Q: A lysine sits on one helix of this target, among largely nonpolar neighbours. What does a nanobody need in order to bind around it? The target is a DUF4878 domain-containing protein from Parasphingopyxis, possibly just one domain of it.

Target: MKSLFKFFAPVLFAVAAACSGGGGGGPGDVVEDFNMALAEGDVDAAIEHIQPSQRDAVRPKLEMVAPMAASQLEAQGGIDSIEVTNEEISEDGNTATVSYTVTFGNGETSEDQDTLTMVDGTWYVGMEG

Starting nanobody: QVQLVESGGGLVQAGGSLRLSCAASGFTFYLITTHWYRQAPGKEREWVAAISDDGGITHYADSVKGRFTISRDNAKNTVYLQMNSLKPEDTAVYYCNVFAYRLPGSAADYWGQGTQVTVSS

The predicted pose of the binder on its target:
Amino acid sequence: MKSLFKFFAPVLFAVAAACSGGGGGGPGDVVEDFNMALAEGDVDAAIEHIQPSQRDAVRPKLEMVAPMAASQLEAQGGIDSIEVTNEEISEDGNTATVSYTVTFGNGETSEDQDTLTMVDGTWYVGMEG
Amino acid sequence: QVQLVESGGGLVQAGGSLRLSCAASGFTFYLITTHWYRQAPGKEREWVAAISDDGGITHYADSVKGRFTISRDNAKNTVYLQMNSLKPEDTAVYYCNVFAYRLPGSAADYWGQGTQVTVSS
């Protein structure tokens, strides 16, 4: 499962972000924390990574998918690792694109990317209602 | 490519009914939930209703519960919003939203262009 990265963005040699820090970490850290919370079915944790003004609109989306995601993840043996493979921050510093690889407990992998928005010094997953 | 096309909006008298449609195409290998949102002039967009991909789970905002029904026809890849007992307060642009999730780490959020619903008193 590979994205056609070459057609949508120039490859920027972003440092593989250290997966450190909590809630106020870099965009890669936020992506990892958000996806781990959803994988555990923890909507209360996941919603903290959505910008405050959008939480009421987005919560119904997370409530719908979290139990489905947790159940499907259990069938794949859980998450073994999430590895950030690219982190690209816009020139104005207000958006980021994070590319990553998920390895499941059953050995399967998935590659994907998320877009984030900076709000008041904090990175949030770019999801709206 | 993913395409969402809303239809069925229009002008209706209070107490009347409309059925909105959201035709979706281009989805594969995703857990899909479909949502209706609406935005009235000068207000923030608000969530209205949701349906799971198999149609087994539905949810409604309190303001529309009992009057609106969300359903789907998977043979046509179409989600419907049946709106009964319409009130002037239901006047808004209605947006179809598809939240496509592949476990875990891949969520995609797709929006239609919206369809105007106007309820006259």

A: Every structure and outcome here is a computed prediction, and none comes from an assay. Numbering is sequential along each chain, not by an antibody scheme. The lysine is the target's Lys61, which meets the binder's His35, Asn97, Phe99 and Asp109. CDR1 and CDR2 lie against the target's Met64 and Met68, while CDR3 stretches from the helices to a strand carrying the target's Asp112.

Q: The first mutant is L31Y+G105D. The binder's Leu31 rests on the target's Met68 and Ala69, and the backbone of Gly105 hydrogen-bonds to the target's Asn35 and Tyr100. Weaker or stronger?

A: Neither, by prediction, so the starting design remains the running best. Tyr31 only grazes the target's Met68 and Gln72, and Asp105 finds no lasting partner. The contacts don't explain why these losses cost so little.

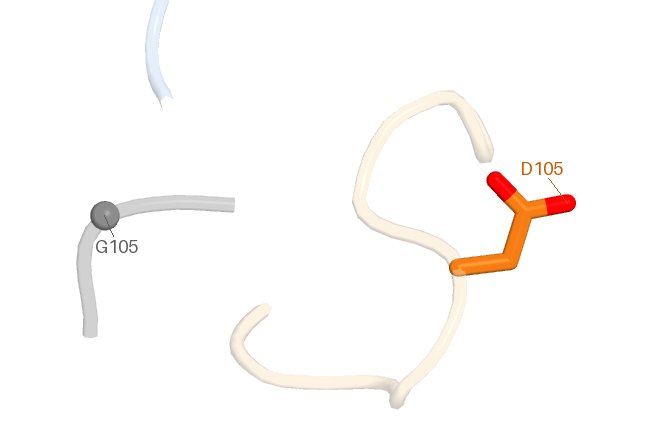
G105D, with the old binder laid onto the new pose and no target residue near enough to draw; close-ups show old side chains in gray, new ones in orange and target residues in blue. In every panel, a dashed line is a polar contact in that particular model; the description keeps to bonds found in a majority of the models.

Q: In F99Y+S106T, the binder's Phe99 starts against the target's Lys61, Val65 and Met127, and Ser106 hydrogen-bonds to the target's Asp112. What is your best estimate: does the pair strengthen, weaken or preserve binding?

A: Preserves it, by this estimate. Tyr99 keeps the same neighbours, and Thr106 keeps the bond to Asp112 while adding one through its backbone. The ring and the hydroxyl both survive, which probably explains the even result.

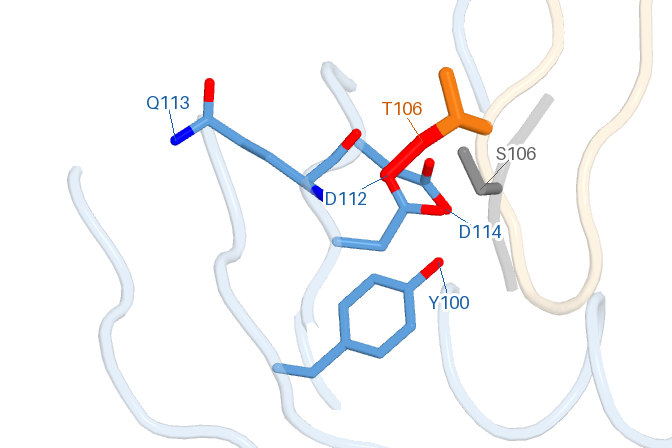
S106T beside the target's Tyr100, Asp112, Gln113 and Asp114.

Q: I'm tempted to drop I51V+L103F from the panel. The binder's Ile51 hardly reaches the target's Met64, while Leu103 lies on its Ala69, Gln72 and Leu73. Would I miss a better binder?

A: No, it is predicted to bind about the same. Val51 stays peripheral. Phe103 exchanges Gln72 for the target's Ala39 and Ile79, but the binder's Tyr101 loses touch with Ala69. This nonpolar patch seems to accept either side chain.

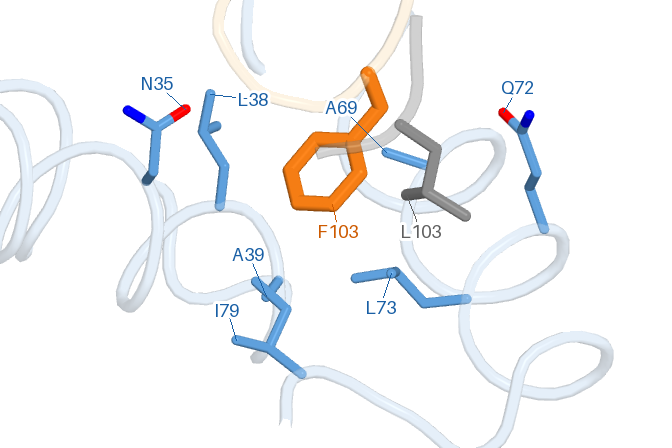
L103F among the target's Ala39, Ala69, Gln72, Leu73 and Ile79.

Q: G105R+D109E changes the glycine bonded to the target's Asn35 and Tyr100, along with the aspartate that forms a salt bridge to its Lys61. Does this mutant gain or lose affinity?

A: It loses a great deal of predicted affinity, and no reliable pose emerges. Arginine may be too bulky, or glutamate's extra carbon may misplace the charge; the pair cannot tell us which.

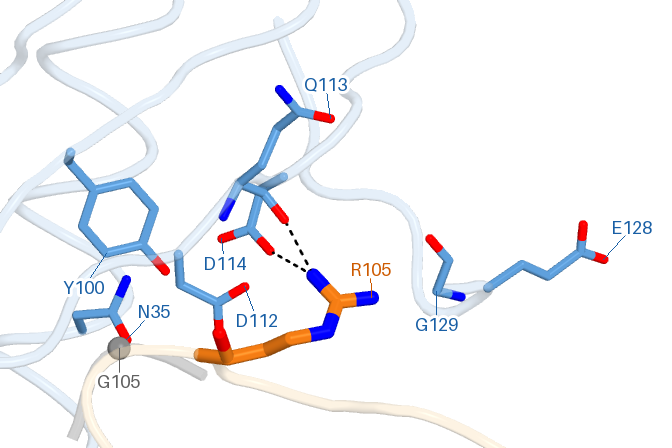
G105R with nearby target residues, including Asn35, Tyr100, Asp112 and Asp114.

Q: In CDR2, Asp53 brushes the target's Met68 and His59 leans on its Met64. If D53L+H59F were the only difference from the running best, would binding remain the same?

A: No, it is expected to fall sharply. Nonpolar side chains look like natural partners for methionines, yet the complex cannot be modelled with confidence, so no contacts explain the loss.

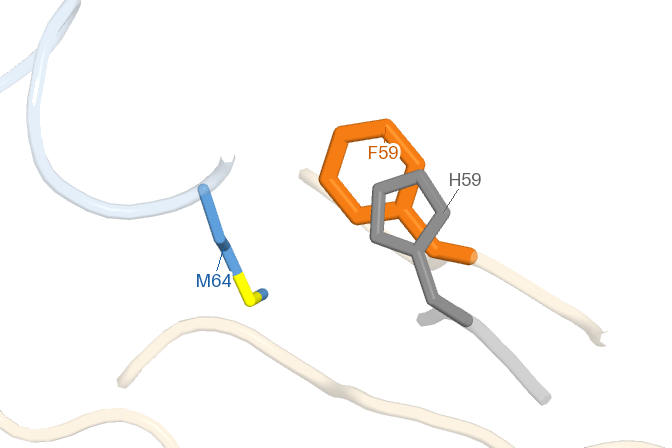
H59F next to the target's Met64.

Q: The binder's Ala107, in CDR3, makes only glancing contact with the target's Asp114 and Met127. Weaker or stronger with A107I?

A: Much stronger, by prediction, and this becomes the running best. Ile107 settles against the target's Phe34 and Met127. The backbones of Ile107 and Asp109 now hydrogen-bond to the backbone of the target's Glu128, and Phe99 reaches its Val58, though the binder's His35, Tyr37 and Trp47 give up some contacts. The branched side chain probably fills a hydrophobic space that alanine leaves empty, holding CDR3 against the target's terminal loop.

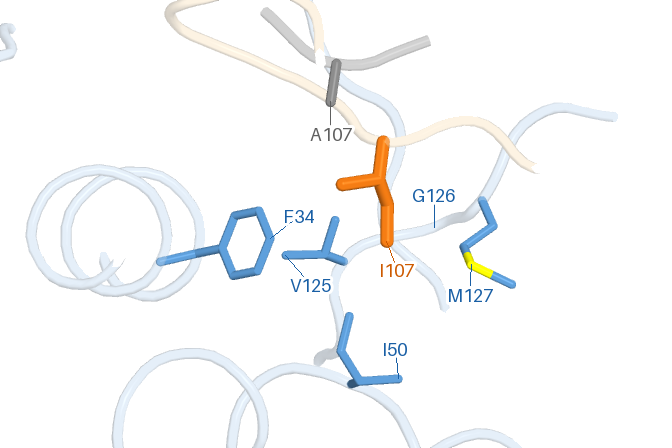
A107I near the target's Phe34, Ile50, Val125, Gly126 and Met127.

Q: With Ile107 in place, the binder's Phe99 sits among the target's Val58, Lys61, Leu62 and Val65, and Gly105 still bonds to its Asn35 and Tyr100. Would you estimate that F99Y+G105A strengthens, weakens or preserves binding?

A: Weakens it greatly, by this estimate, leaving no dependable pose. Tyr99 was tolerated earlier, so Ala105 is a suspect, but the ring's surroundings have changed and may no longer suit a hydroxyl.

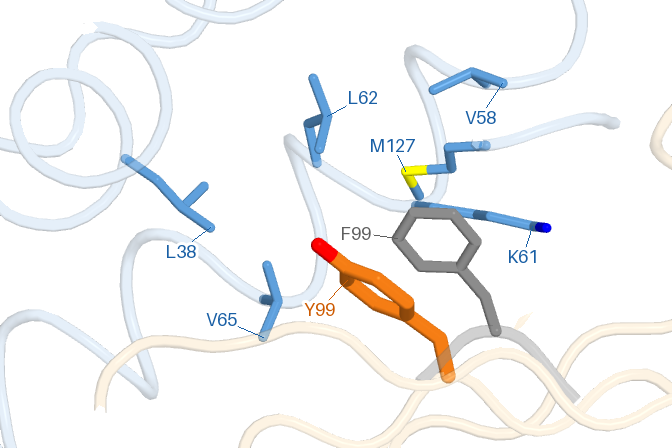
F99Y amid the target's Val58, Lys61, Leu62, Val65 and Met127.

Q: The binder's Asp109 now pairs with the target's Lys61, touches its Met127 and bonds backbone to backbone with its Glu128. Would dropping D109S mean missing a better binder?

A: No, drop it; predicted binding declines steeply, and the pose becomes uncertain. Serine could still make the backbone bond, so this lone mutation points to the lost salt bridge as the likely cause.

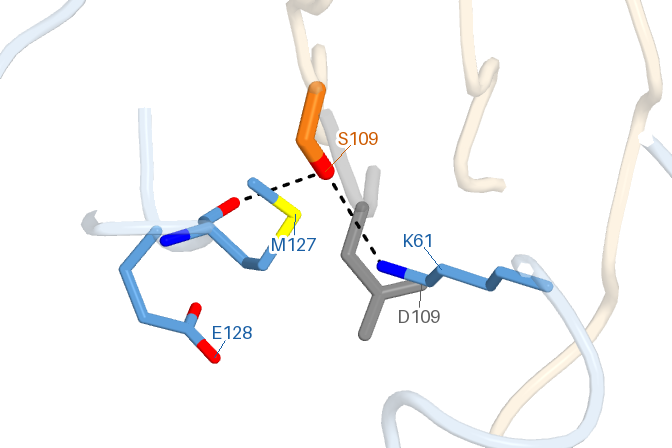
D109S by the target's Lys61, Met127 and Glu128.

Q: L31S replaces the CDR1 leucine lying on the target's Met68 and Ala69. Does affinity rise or fall relative to the running best?

A: Predicted affinity falls. Ser31 hydrogen-bonds to the target's Gln72, and the binder's His35 and Tyr37 regain contacts, but Ile107 loses its backbone bond to Glu128 and Phe99 leaves Val58. Giving up nonpolar bulk here seems to let the binder shift.

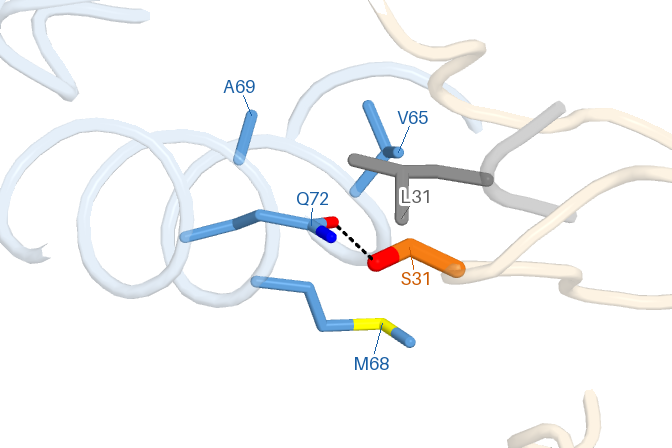
L31S facing the target's Val65, Met68, Ala69 and Gln72.

Q: The binder's Pro104 nestles against the target's Val102 and Phe104, with a backbone bond to its Tyr100, and Gly105 bonds to its Asn35 and Tyr100. Would binding remain the same with P104R+G105H?

A: No, the prediction is a large decrease. Arg104 keeps the backbone bond but moves to the target's Ser110 and Asp112, and His105 bonds to Asp112 in place of glycine's partners. These polar contacts apparently cannot replace a compact turn seated on nonpolar residues, though neither mutation is isolated.

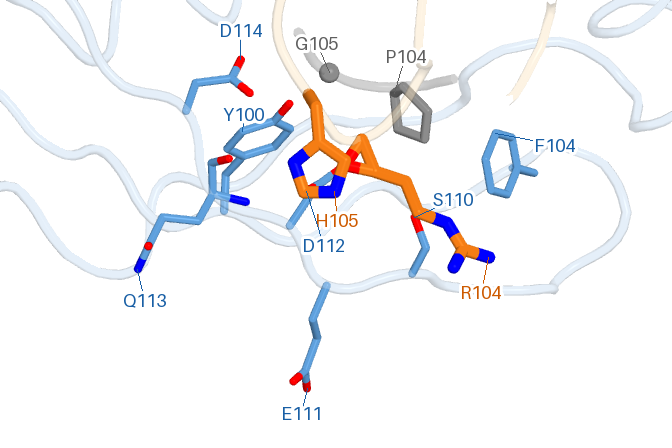
P104R and G105H near the target's Tyr100, Phe104, Ser110 and Asp112.

Q: The binder's Asn97 hydrogen-bonds to the target's Lys61, and Tyr110 lies along its Glu128 and Gly129, bonding to the glutamate. Weaker or stronger with N97R+Y110N?

A: Far weaker, as modelled, with no trustworthy pose. Arginine would bring a positive charge close to Lys61, and asparagine lacks tyrosine's broad ring. Either could be responsible.

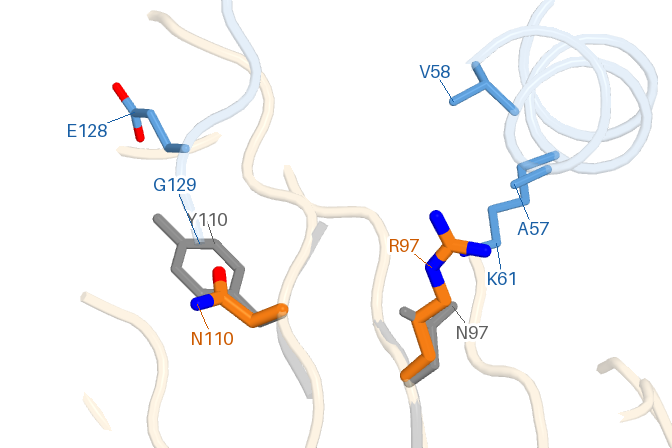
Y110N and N97R, laid onto the earlier design's pose, near the target's Val58, Lys61, Glu128 and Gly129.

Q: The binder's Asp53 now rests on the target's Met68, and Ala108 on its Glu128. What is your estimate for D53S+A108G: strengthened, weakened or preserved?

A: Strengthened, by this estimate, and both mutations join the running best. Ser53 and Gly108 scarcely touch those partners, while the binder's His35 returns to Lys61. Removing a charge beside methionine might help, as might a more flexible CDR3, but the credit cannot be divided.

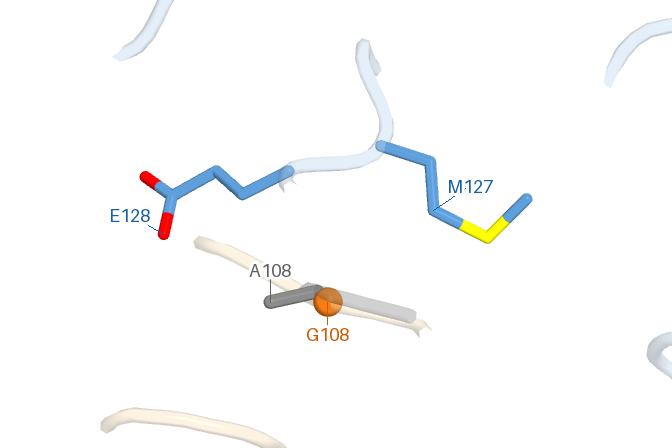
A108G alongside the target's Met127 and Glu128.

Q: I32T+I51L alters binder residues that only skim the target, Ile32 at Met68 and Ile51 at Met64. Would I miss a better binder by dropping it?

A: Yes, keep it; it is predicted to bind better and becomes the running best. Thr32 and Leu51 remain just as marginal. The binder's Asp54 gains contact with Met68, while Thr33 leaves Val65 and Tyr37 leaves Lys61. The benefit may come indirectly from loop shape, since the contacts don't account for it.

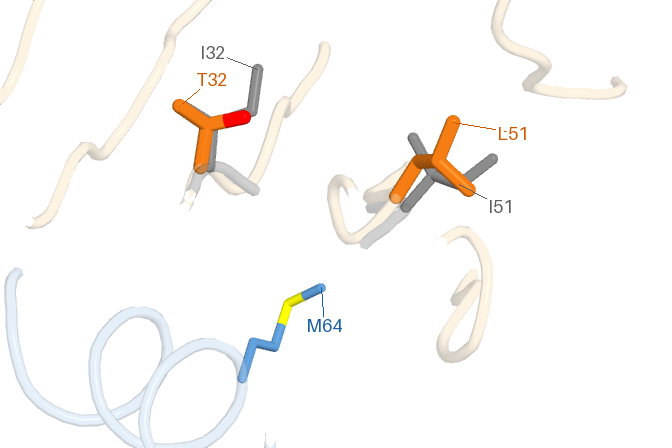
I32T and I51L with the target's Met64.

Q: The binder's Gly108 sits at the fringe of the target's Met127 and Glu128. Does G108H gain or lose affinity?

A: It loses affinity in the prediction. His108 presses against Glu128, and the binder's Tyr110 loses both its hydrogen bond and its packing there. The larger side chain appears to displace a more useful neighbour.

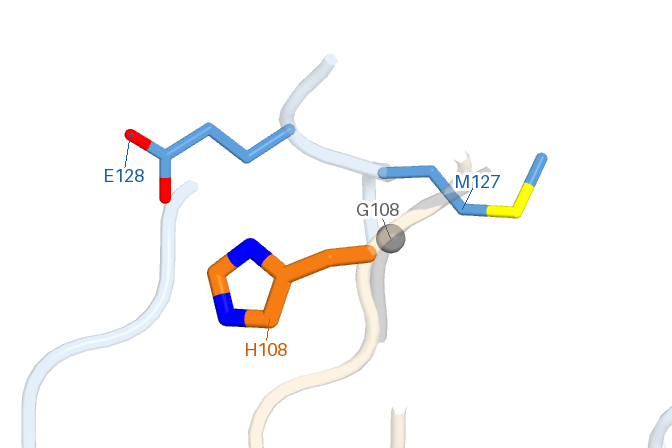
G108H beside the target's Met127 and Glu128.

Q: The backbone of the binder's Gly105 now bonds just to the target's Asn35. If G105S were the only difference, would binding remain the same?

A: No, it is expected to decrease. Ser105 keeps that bond, touches the target's Phe34 and adds hydrogen bonds to its Asn35, Tyr100 and Asp114. However, the binder's Phe99 loses Val65, Tyr101 loses its bond to Asn35, and Leu103 loses Ala69. The new bonds may draw CDR3 away from the helices. Aspartate here was tolerated alongside L31Y, before Ile107 arrived, so the preference for glycine may depend on how the loop is seated.

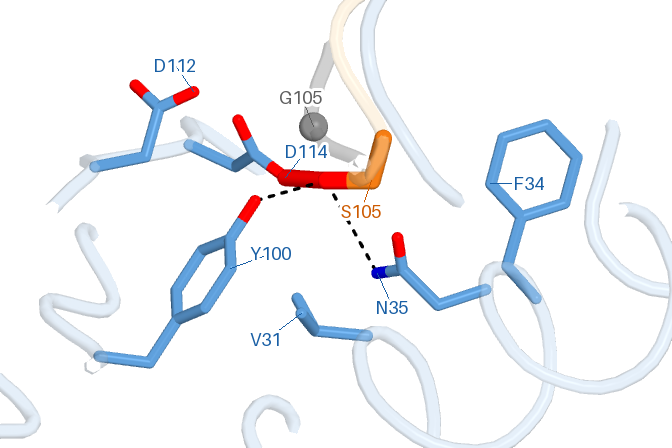
G105S among the target's Phe34, Asn35, Tyr100, Asp112 and Asp114.

Q: The binder's Asp54 touches the target's Met68, and Ile107 lies against its Phe34, Val125 and Met127, with a backbone bond to Glu128. Weaker or stronger with D54M+I107A?

A: Much weaker, by prediction, and without a convincing pose. Undoing the earlier gain at 107 is a plausible cause. Still, the starting design finds a pose with alanine there, so Met54 may contribute.

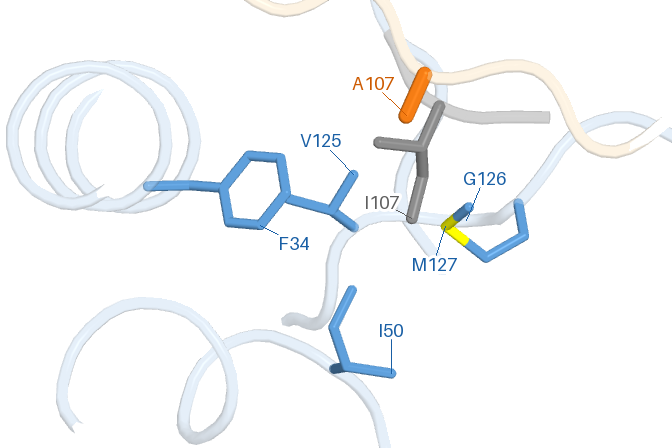
I107A near the target's Phe34, Ile50, Val125 and Met127.

Q: D54Y+D109G replaces the binder's aspartate on the target's Met68 and the one paired with its Lys61. By your estimate, is binding strengthened, weakened or preserved?

A: Severely weakened, by this estimate, and the binder cannot be placed reliably. As with D109S, the charge facing Lys61 is gone, which could be enough. The effect of Tyr54 remains unknown.

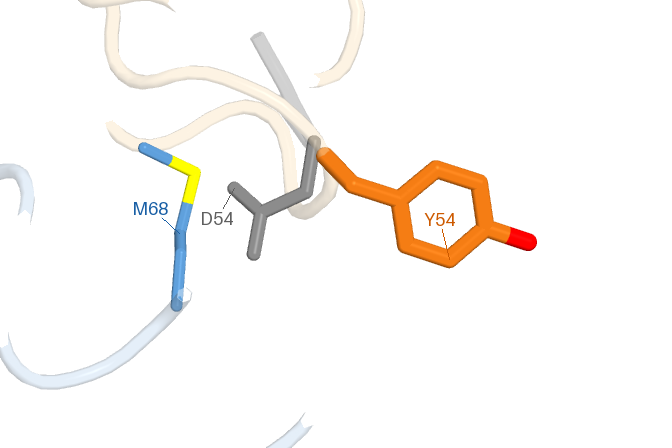
D54Y, laid onto the earlier design's pose, by the target's Met68.

Q: Which design comes out best overall?

A: The one carrying I32T+I51L+D53S+A107I+A108G. It is predicted to bind far better than the start, and its interface is modelled with confidence.

Final nanobody: QVQLVESGGGLVQAGGSLRLSCAASGFTFYLTTTHWYRQAPGKEREWVAALSSDGGITHYADSVKGRFTISRDNAKNTVYLQMNSLKPEDTAVYYCNVFAYRLPGSIGDYWGQGTQVTVSS

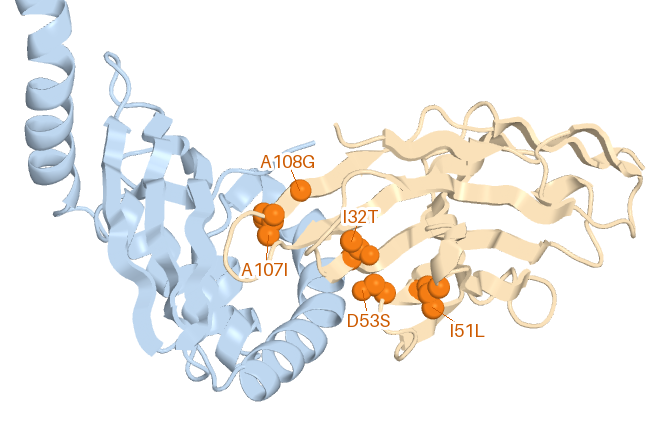
The whole final complex, with the target in pale blue, the binder in pale orange and side chains that differ from the start as orange spheres.

Q: So what does this target want from a binder?

A: The predictions favor an interface carried mainly by CDR3. The clearest preferences are isoleucine at binder position 107, filling the hydrophobic space by the target's Phe34, Val125 and Met127, and aspartate at 109, facing its Lys61. Both also pair their backbones with the target's Glu128. Glycine at 105, a small residue at 108 and leucine at 31, on the target's Met68 and Ala69, are favored as well.

On less direct evidence, the models support an aromatic ring at 99, leucine or phenylalanine at 103 and proline at 104 for the nonpolar surfaces, with Asn97 bonding to the target's Lys61 and Tyr110 to its Glu128. Thr32, Leu51 and Ser53 are supported only as members of pairs.

The predictions argue against removing the acid at 109 or crowding 105 and 108, and, more tentatively, against placing a positive charge near Lys61 or adding hydrophobic bulk to CDR2. Extra hydrogen bonds, like those from serine at 31 or 105, do not pay when established packing is lost in exchange.